# Substitutions in a nanobody against a Hyphomicrobiales phospholipase

The target is a phospholipase from Hyphomicrobiales: MPDTEFVSPHAPEPLPQSPSGRQWWDLNVRSDAERWAGLNRSGPGLDAFITAELERTGLPAGKLALVGFSQGTMMALHVGLRRPQALAGIIGYSGILAGAEHLKGEIKSRPPVFLAHGTMDQVIPVDALVSSVEALAENEVPRSWHVAHGMAHGIDRTGLSLGAEFLQKRLS

The starting nanobody (VHH), numbered sequentially rather than by an antibody scheme: QVQLQESGGGLVQPGGSLRLSCAASGDTSGLLLVGWYRQSPGKQRELVATILRSGRTDHVYSVKGRFTISRENAKNAWYLQMNSLKPEDTGVYYCHAFFKGYRQSWGQGTQVTVSS

The predicted pose of the binder on its target:
């Protein structure tokens, strides 16, 4: 990926556990309704950041991909699927497609999605991979996935390598 | 508790086919996914294919187009159809089931040998 620029937006809210850490919404929020509210509150900021980066670089949407982990996966899926111009692709590590019941009425584009998840993830159980894949399929979003046997909340070497291959194919 | 039993392994020539079966007994409520894994001589056990409780499947690149994971409808059985077999496919094949509440089960394995 030598011709690829990596850009990381700062989340707007500080993490309670770390003075330098940032979050998109309060990490103590656990209900579906609270996740949905946080995504809709924070989503416009990420959307504006993506637009600004496309304008800055002069690149078309199909040359920009999103990569997320945990809460960042929720943000990447929420915003990326609601952009009118399809991005190159979305990688989601250890996250969930939140608010799946709203997606059919709100989806605007169908970039391919690669998801990876550990079977022993106790922060976001692997059930989330299963439900996210189903929601993507119901909305005709191209998807593939990696199940990391025995992994907790993280990214394994295989998941990282498969994600890199996915990006290479999408950004070439 | 769930017990898994693989069958269908054997000796086959390169280019041949085998169909592996995995039968479950016991309580399969809460099943999330099933995987087929293989362990080649001197190597670590590796994932070959997965099937989610919804029936959706994925396969690792090295077997894509040659192997197909599937399930018996509404039954406690899963299959790995293996076509165009190569010597590199030699190994012990295991099925693995993962359930809600972090329950899991491995089968005992079935030997697949691809040799001329």
């Amino acid at each position: 990926m030598p011709d690829t620029e990596f850009v990381s937006p700062h989340a707007p809210e500080p993490l309670p556990q770390s003075p330098s850490g940032r979050q998109w919404w309060d990490l103590n929020v656990r209900s579906d309704a609270e996740r949905w509210a946080g995504l809709n509150r924070s989503g416009p900021g990420l959307d504006a950041f993506i637009t600004a980066e496309l304008e800055r670089t002069g690149l078309p949407a199909g040359k920009l991909a999103l990569v997320g982990f945990s809460q960042g996966t929720m943000m990447a899926l929420h915003v990326g699927l609601r952009r009118p111009q399809a991005l190159a692709g979305i990688i989601g590590y250890s996250g969930i497609l939140a608010g799946a019941e709203h997606l059919k009425g709100e989806i605007k584009s169908r970039p391919p999605v690669f998801l990876a998840h550990g079977t022993m993830d106790q922060v976001i159980p692997v059930d989330a991979l299963v439900s996210s894949v189903e929601a993507l399929a119901e909305n005709e979003v191209p998807r593939s996935w990696h199940v990391a046997h025995g992994m907790a909340h993280g990214i394994d070497r295989t998941g990282l390598s498969l994600g890199a291959e996915f990006l290479q194919k999408r950004l070439s | 508790q769930v017990q898994l039993q693989e069958s269908g392994g054997g000796l086959v020539q390169p280019g041949g086919s085998l169909r592996l079966s995995c039968a479950a007994s016991g309580d399969t409520s809460g099943l999330l996914l099933v995987g087929w894994y293989r362990q080649s001589p001197g190597k670590q056990r590796e994932l070959v294919a997965t099937i989610l409780r919804s029936g959706r499947t994925d396969h690792v690149y090295s077997v894509k187009g040659r192997f197909t994971i599937s399930r018996e409808n509404a039954k406690n059985a899963w299959y790995l159809q293996m076509n165009s077999l190569k010597p590199e496919d030699t190994g012990v094949y295991y099925c693995h089931a993962f359930f809600k509440g972090y329950r899991q089960s491995w089968g005992q394995g079935t030997q697949v040998t691809v040799s001329s």

All structures and outcomes here are computed predictions, plausible but untested by experiment.

## Trial 1: Position 57

The first substitution is T to K at position 57, in the binder's CDR2, where the threonine only grazes target W145. The variant ranks about level with the starting design, which remains the parent (the best design so far). Lysine is just as peripheral, so its length and charge probably have little to act on.

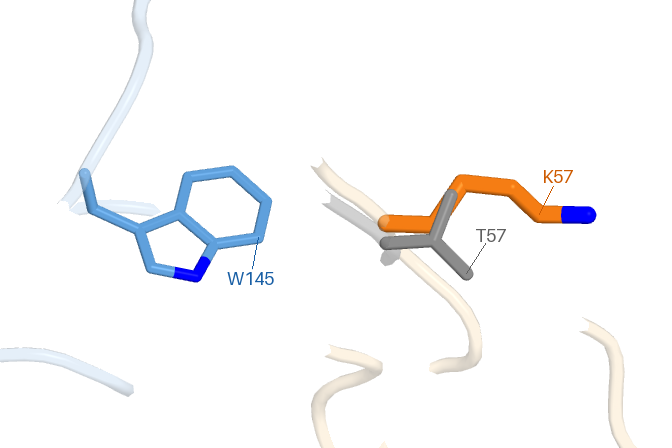
T to K at position 57 beside target W145, with the old side chain in gray, the new one in orange and target residues in blue. The close-ups each come from a single predicted structure, whose polar contacts are dashed; the text goes by what most predictions agree on, which may be fewer bonds.

## Trial 2: Position 58

Next door comes D to N at position 58. The aspartate rests against target W145 and hydrogen-bonds to its backbone. This variant is predicted to bind better and becomes the parent.

Asparagine makes the same contacts, so they don't explain the gain. One possibility is that a neutral amide is easier to shield from water than a charged carboxylate of the same shape.

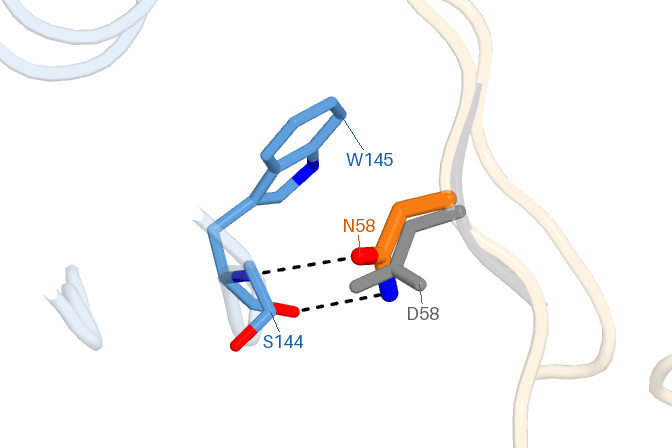
D to N at position 58, with target S144 and W145.

## Trial 3: Position 52

L to G at position 52 removes a CDR2 side chain that lies against target V130, V133 and W145. The result ranks far worse than the parent and is dropped. The binder can no longer be placed reliably on the target. Leucine likely anchors it by covering this hydrophobic patch, and glycine may also loosen the loop.

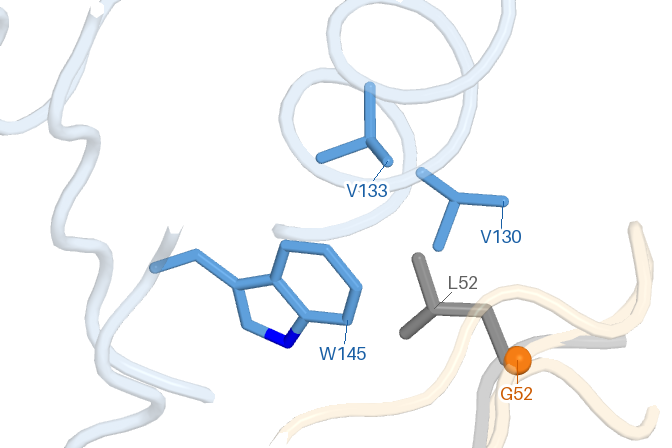
L to G at position 52, laid onto the parent's pose, with target V130, V133 and W145.

## Trial 4: Position 102

In CDR3, the substitution is Y to W at position 102. The tyrosine sits against target M120 and Q122 and hydrogen-bonds to the backbone of D121, all in one loop. The variant underperforms badly in silico, so tyrosine stays.

Tryptophan still touches M120 and Q122 and reaches target P125 too, but the hydrogen bond is gone. A larger ring apparently cannot make up for tyrosine's particular fit.

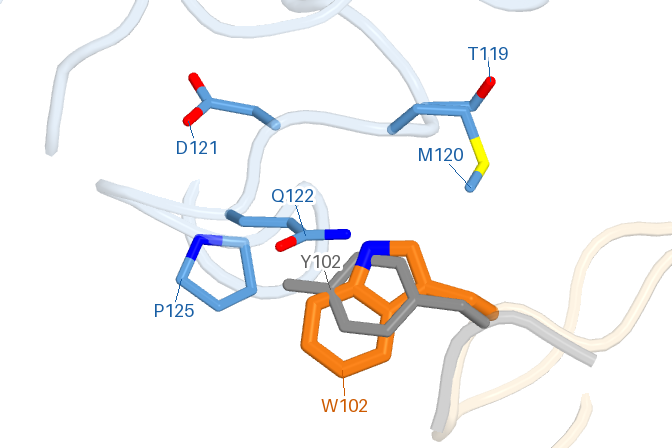
Y to W at position 102, with target M120, D121, Q122 and P125.

## Trial 5: Position 102

Y to N at position 102 puts a small polar group in place of the ring that contacts target M120, D121 and Q122. Predicted binding is much worse, and the parent is kept. No trustworthy pose emerges. Asparagine can form hydrogen bonds, but it is probably too short to reach tyrosine's partner and offers little packing surface.

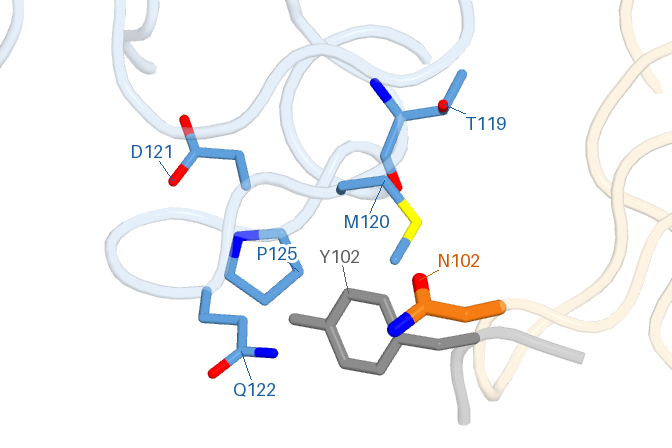
Y to N at position 102, beside target M120, D121 and Q122.

## Trial 6: Positions 32, 52 and 102

This trial combines L to Q at position 32, L to N at position 52 and Y to M at position 102. In the parent, L32 of CDR1 leans on target D127, L52 covers target V130, V133 and W145, and Y102 holds the target's M120 to Q122 loop. The combination ranks far worse and is discarded.

Its placement is too uncertain to read contacts from. Making both leucines polar and removing the tyrosine ring could each hurt, but their effects cannot be separated here.

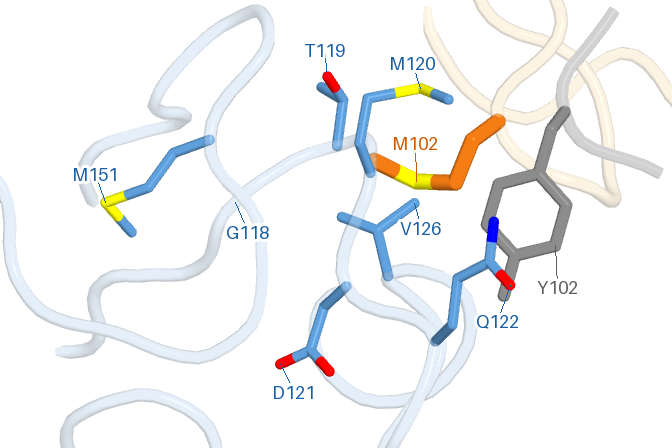
Y to M at position 102, with the variant laid onto the parent's pose near target M120, D121 and Q122.

## Trial 7: Position 102

With Y to G at position 102, the side chain that meets target M120, D121 and Q122 is removed altogether. The variant is predicted to bind far worse, leaving the parent unchanged. It has no dependable pose, which suggests that the tyrosine helps fix the whole binder's orientation, although added CDR3 flexibility could contribute.

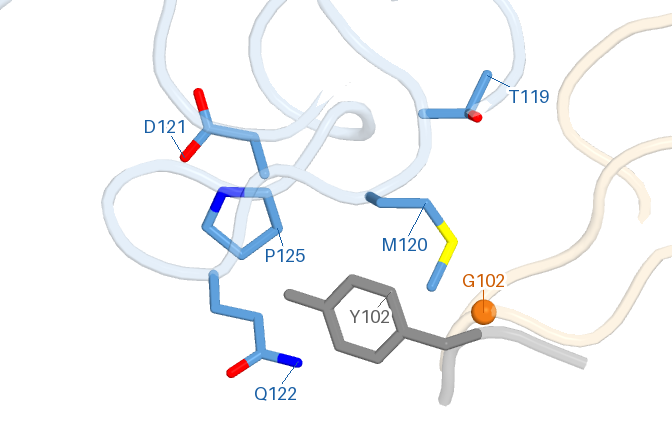
Y to G at position 102, near target M120, D121 and Q122.

## Trial 8: Position 32

L to M at position 32 swaps the branched side chain resting on target D127 for a longer, unbranched one. It underperforms the parent in silico and is not kept.

Methionine still touches D127, and binder R56 picks up a contact with target W145, so the contacts give no clear reason for the drop. Methionine's flexibility may make it costlier to hold in place.

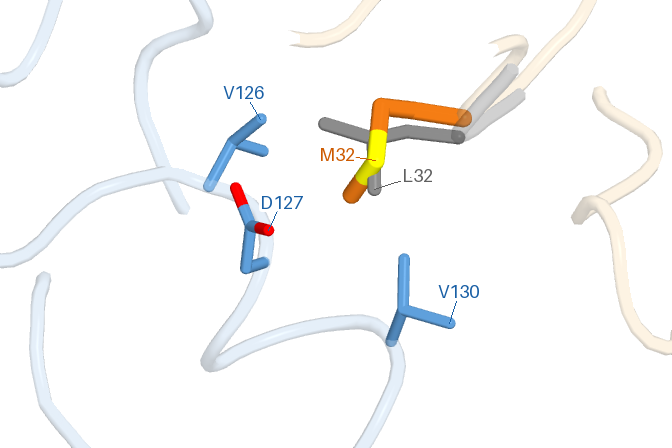
L to M at position 32, with target V126, D127 and V130.

## Trial 9: Position 102

Y to I at position 102 offers a branched aliphatic group where tyrosine engages target M120, D121 and Q122. The ranking is far worse, and tyrosine is retained. Isoleucine touches only M120, losing both the Q122 contact and the hydrogen bond to D121. Hydrophobicity alone seems insufficient for this partly polar loop.

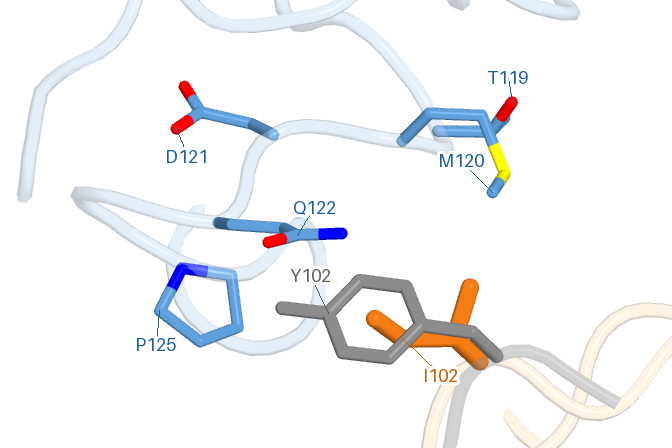
Y to I at position 102, with target M120, D121 and Q122.

## Trial 10: Position 32

L to A at position 32 trims the side chain lying against target D127 to a methyl group. This design is predicted to bind much worse and is set aside. Where it would sit on the target is unclear. Together with the methionine result, this suggests that leucine's size and shape both matter, even though its partner is charged.

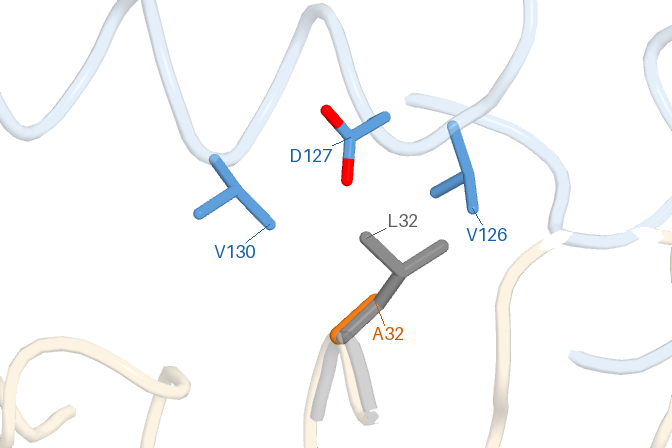
L to A at position 32, beside target V126, D127 and V130.

## Trial 11: Positions 33, 52 and 56

Here the substitutions are L to V at position 33, L to W at position 52 and R to L at position 56. Binder L33 touches target V147, and L52 covers target V130, V133 and W145. Binder R56 lies along target V133 and A137 and forms a salt bridge with E134, though it is close to the like-charged target R143. The trio underperforms by a wide margin in silico, and none is kept.

No reliable arrangement of the complex is found. Tryptophan may crowd the patch, valine may fall short of V147, and leucine cannot form the salt bridge, but no single cause is isolated.

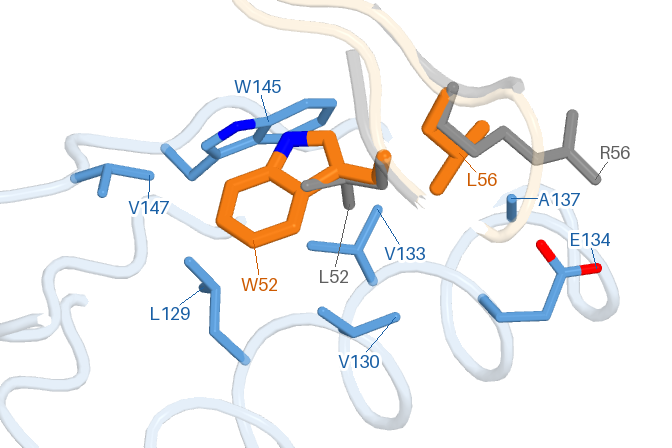
L to W at position 52 and R to L at position 56, laid onto the parent's pose, with target V130, V133, E134, A137 and W145.

## Trial 12: Position 33

L to F at position 33 enlarges the CDR1 residue that touches target V147. It outperforms the parent in silico, so F33 joins N58 in the new parent.

The ring keeps V147 and extends to target T119 and V126. Meanwhile, binder T50 loses its contact with V147, and binder H96 its contact with target H149. Phenylalanine likely fills a mostly nonpolar space more completely than leucine, enough to outweigh those losses.

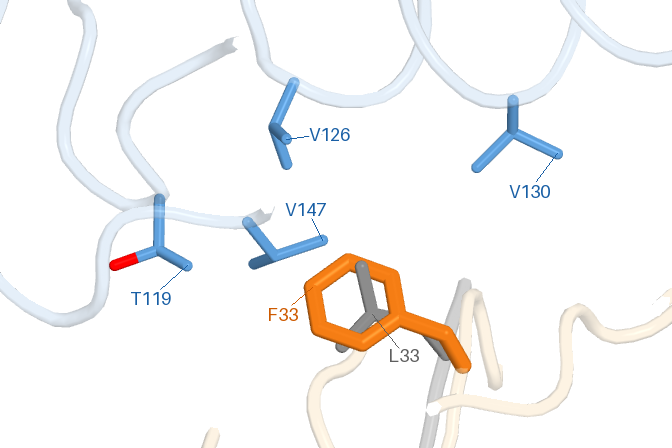
L to F at position 33, with target T119, V126, V130 and V147.

## Trial 13: Position 57

T to V at position 57 trades a hydroxyl for a methyl on a residue that just brushes target W145. Predicted binding is essentially unchanged, and the parent keeps threonine. Valine hardly meets W145 either. As with lysine, the position seems too far toward the edge for its chemistry to matter much.

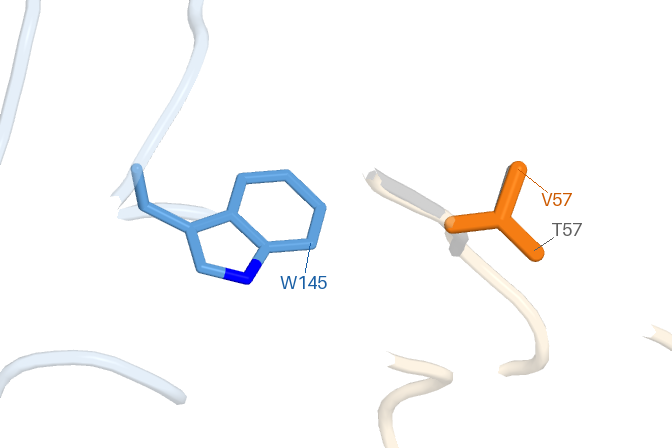
T to V at position 57, beside target W145.

## Trial 14: Position 102

Y to F at position 102 removes only the hydroxyl from the residue that lies against target M120 and Q122 and bonds to the D121 backbone. The variant ranks worse, so tyrosine remains.

Phenylalanine contacts target M120, D121, Q122 and P125 but makes no hydrogen bond. The penalty is milder than for the earlier replacements here, although those had a different parent. The likely reading is that a ring of this size supplies the fit and the hydroxyl adds a useful bond.

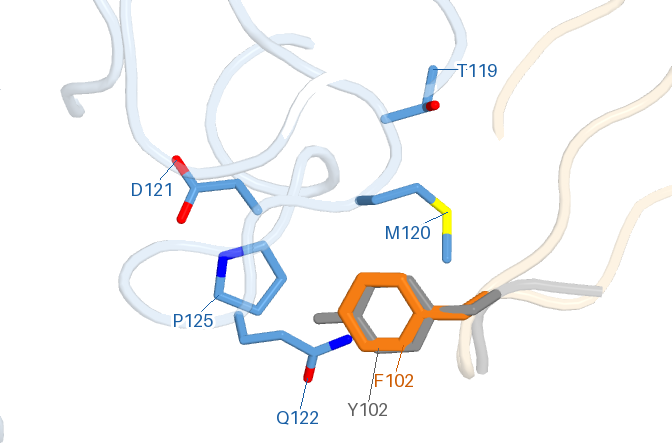
Y to F at position 102, with target M120, D121, Q122 and P125.

## Trial 15: Positions 53, 54 and 104

This trial combines R to I at position 53, S to R at position 54 and Q to E at position 104. In CDR2, R53 rests on target V130 and S54 hydrogen-bonds to target E134. In CDR3, Q104 only skims target M120 and H149. The combination is predicted to bind better, and all three pass into the new parent.

I53 has only a glancing contact with V130, while R54 lies along E134 and forms a salt bridge with target E138. E104 hydrogen-bonds to H149. Elsewhere, binder R56 gains a contact with target V133, and binder F98 loses its contact with M120. A long, positive side chain plausibly suits the acidic face of this helix, and a carboxylate is a good partner for histidine, but the credit cannot be divided among the substitutions.

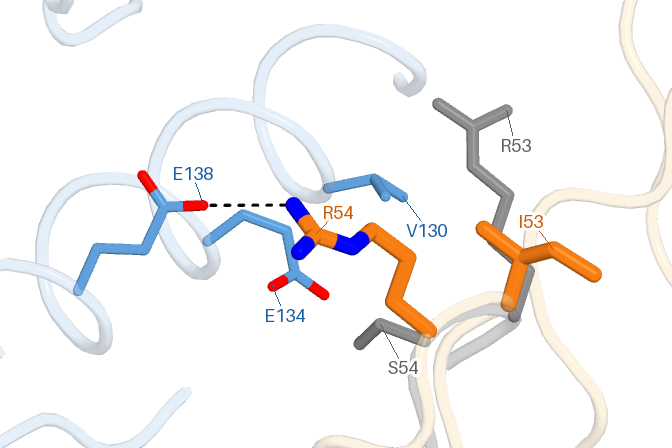
S to R at position 54 and R to I at position 53, with target V130, E134 and E138.

## Trial 16: Position 98

F to W at position 98 enlarges a CDR3 ring that sits on target T119 and V126. The two designs rank about the same, and the parent keeps phenylalanine. Tryptophan preserves those contacts and adds target M120. There appears to be room for the larger ring, but touching more of the target brings no clear benefit.

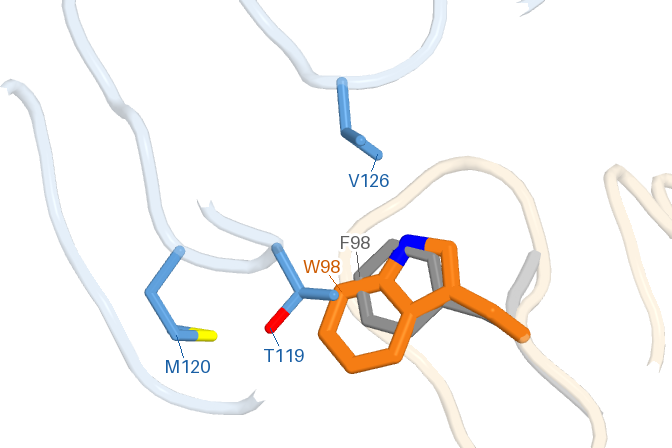
F to W at position 98, with target T119, M120 and V126.

## The final design

The best design is the one from trial 15: QVQLQESGGGLVQPGGSLRLSCAASGDTSGLLFVGWYRQSPGKQRELVATILIRGRTNHVYSVKGRFTISRENAKNAWYLQMNSLKPEDTGVYYCHAFFKGYRESWGQGTQVTVSS

It carries L to F at position 33, R to I at 53, S to R at 54, D to N at 58 and Q to E at 104. It ranks far better than the starting design, and its interface is predicted with confidence.

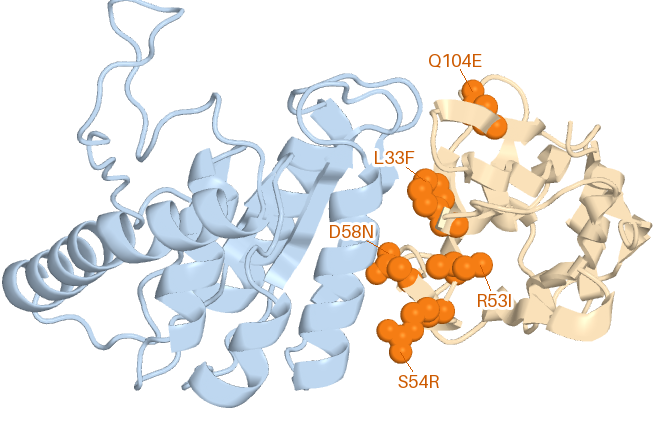
The whole final complex, with the target in pale blue, the binder in pale orange and side chains that differ from the start as orange spheres.

## What this target wants from a binder

The predictions favor closely fitted hydrophobic side chains: L52 on target V130, V133 and W145, L32 on target D127 and V130, and F33 on target V126 and V147. At binder position 102 they favor tyrosine over every alternative tried, probably because it both fits the target's M120 to Q122 loop and bonds to its backbone. Position 98 accepts either phenylalanine or tryptophan.

Around that core, they favor neutral asparagine over aspartate at position 58, against target W145. The best design also pairs binder R54 and R56 with target E138 and E134, and binder E104 with target H149, though none of these pairings is tested alone. Position 57 seems tolerant.

The predictions argue against cutting L32 or L52 down to a tiny side chain, exchanging L32 for methionine, or replacing Y102, even with another aromatic residue.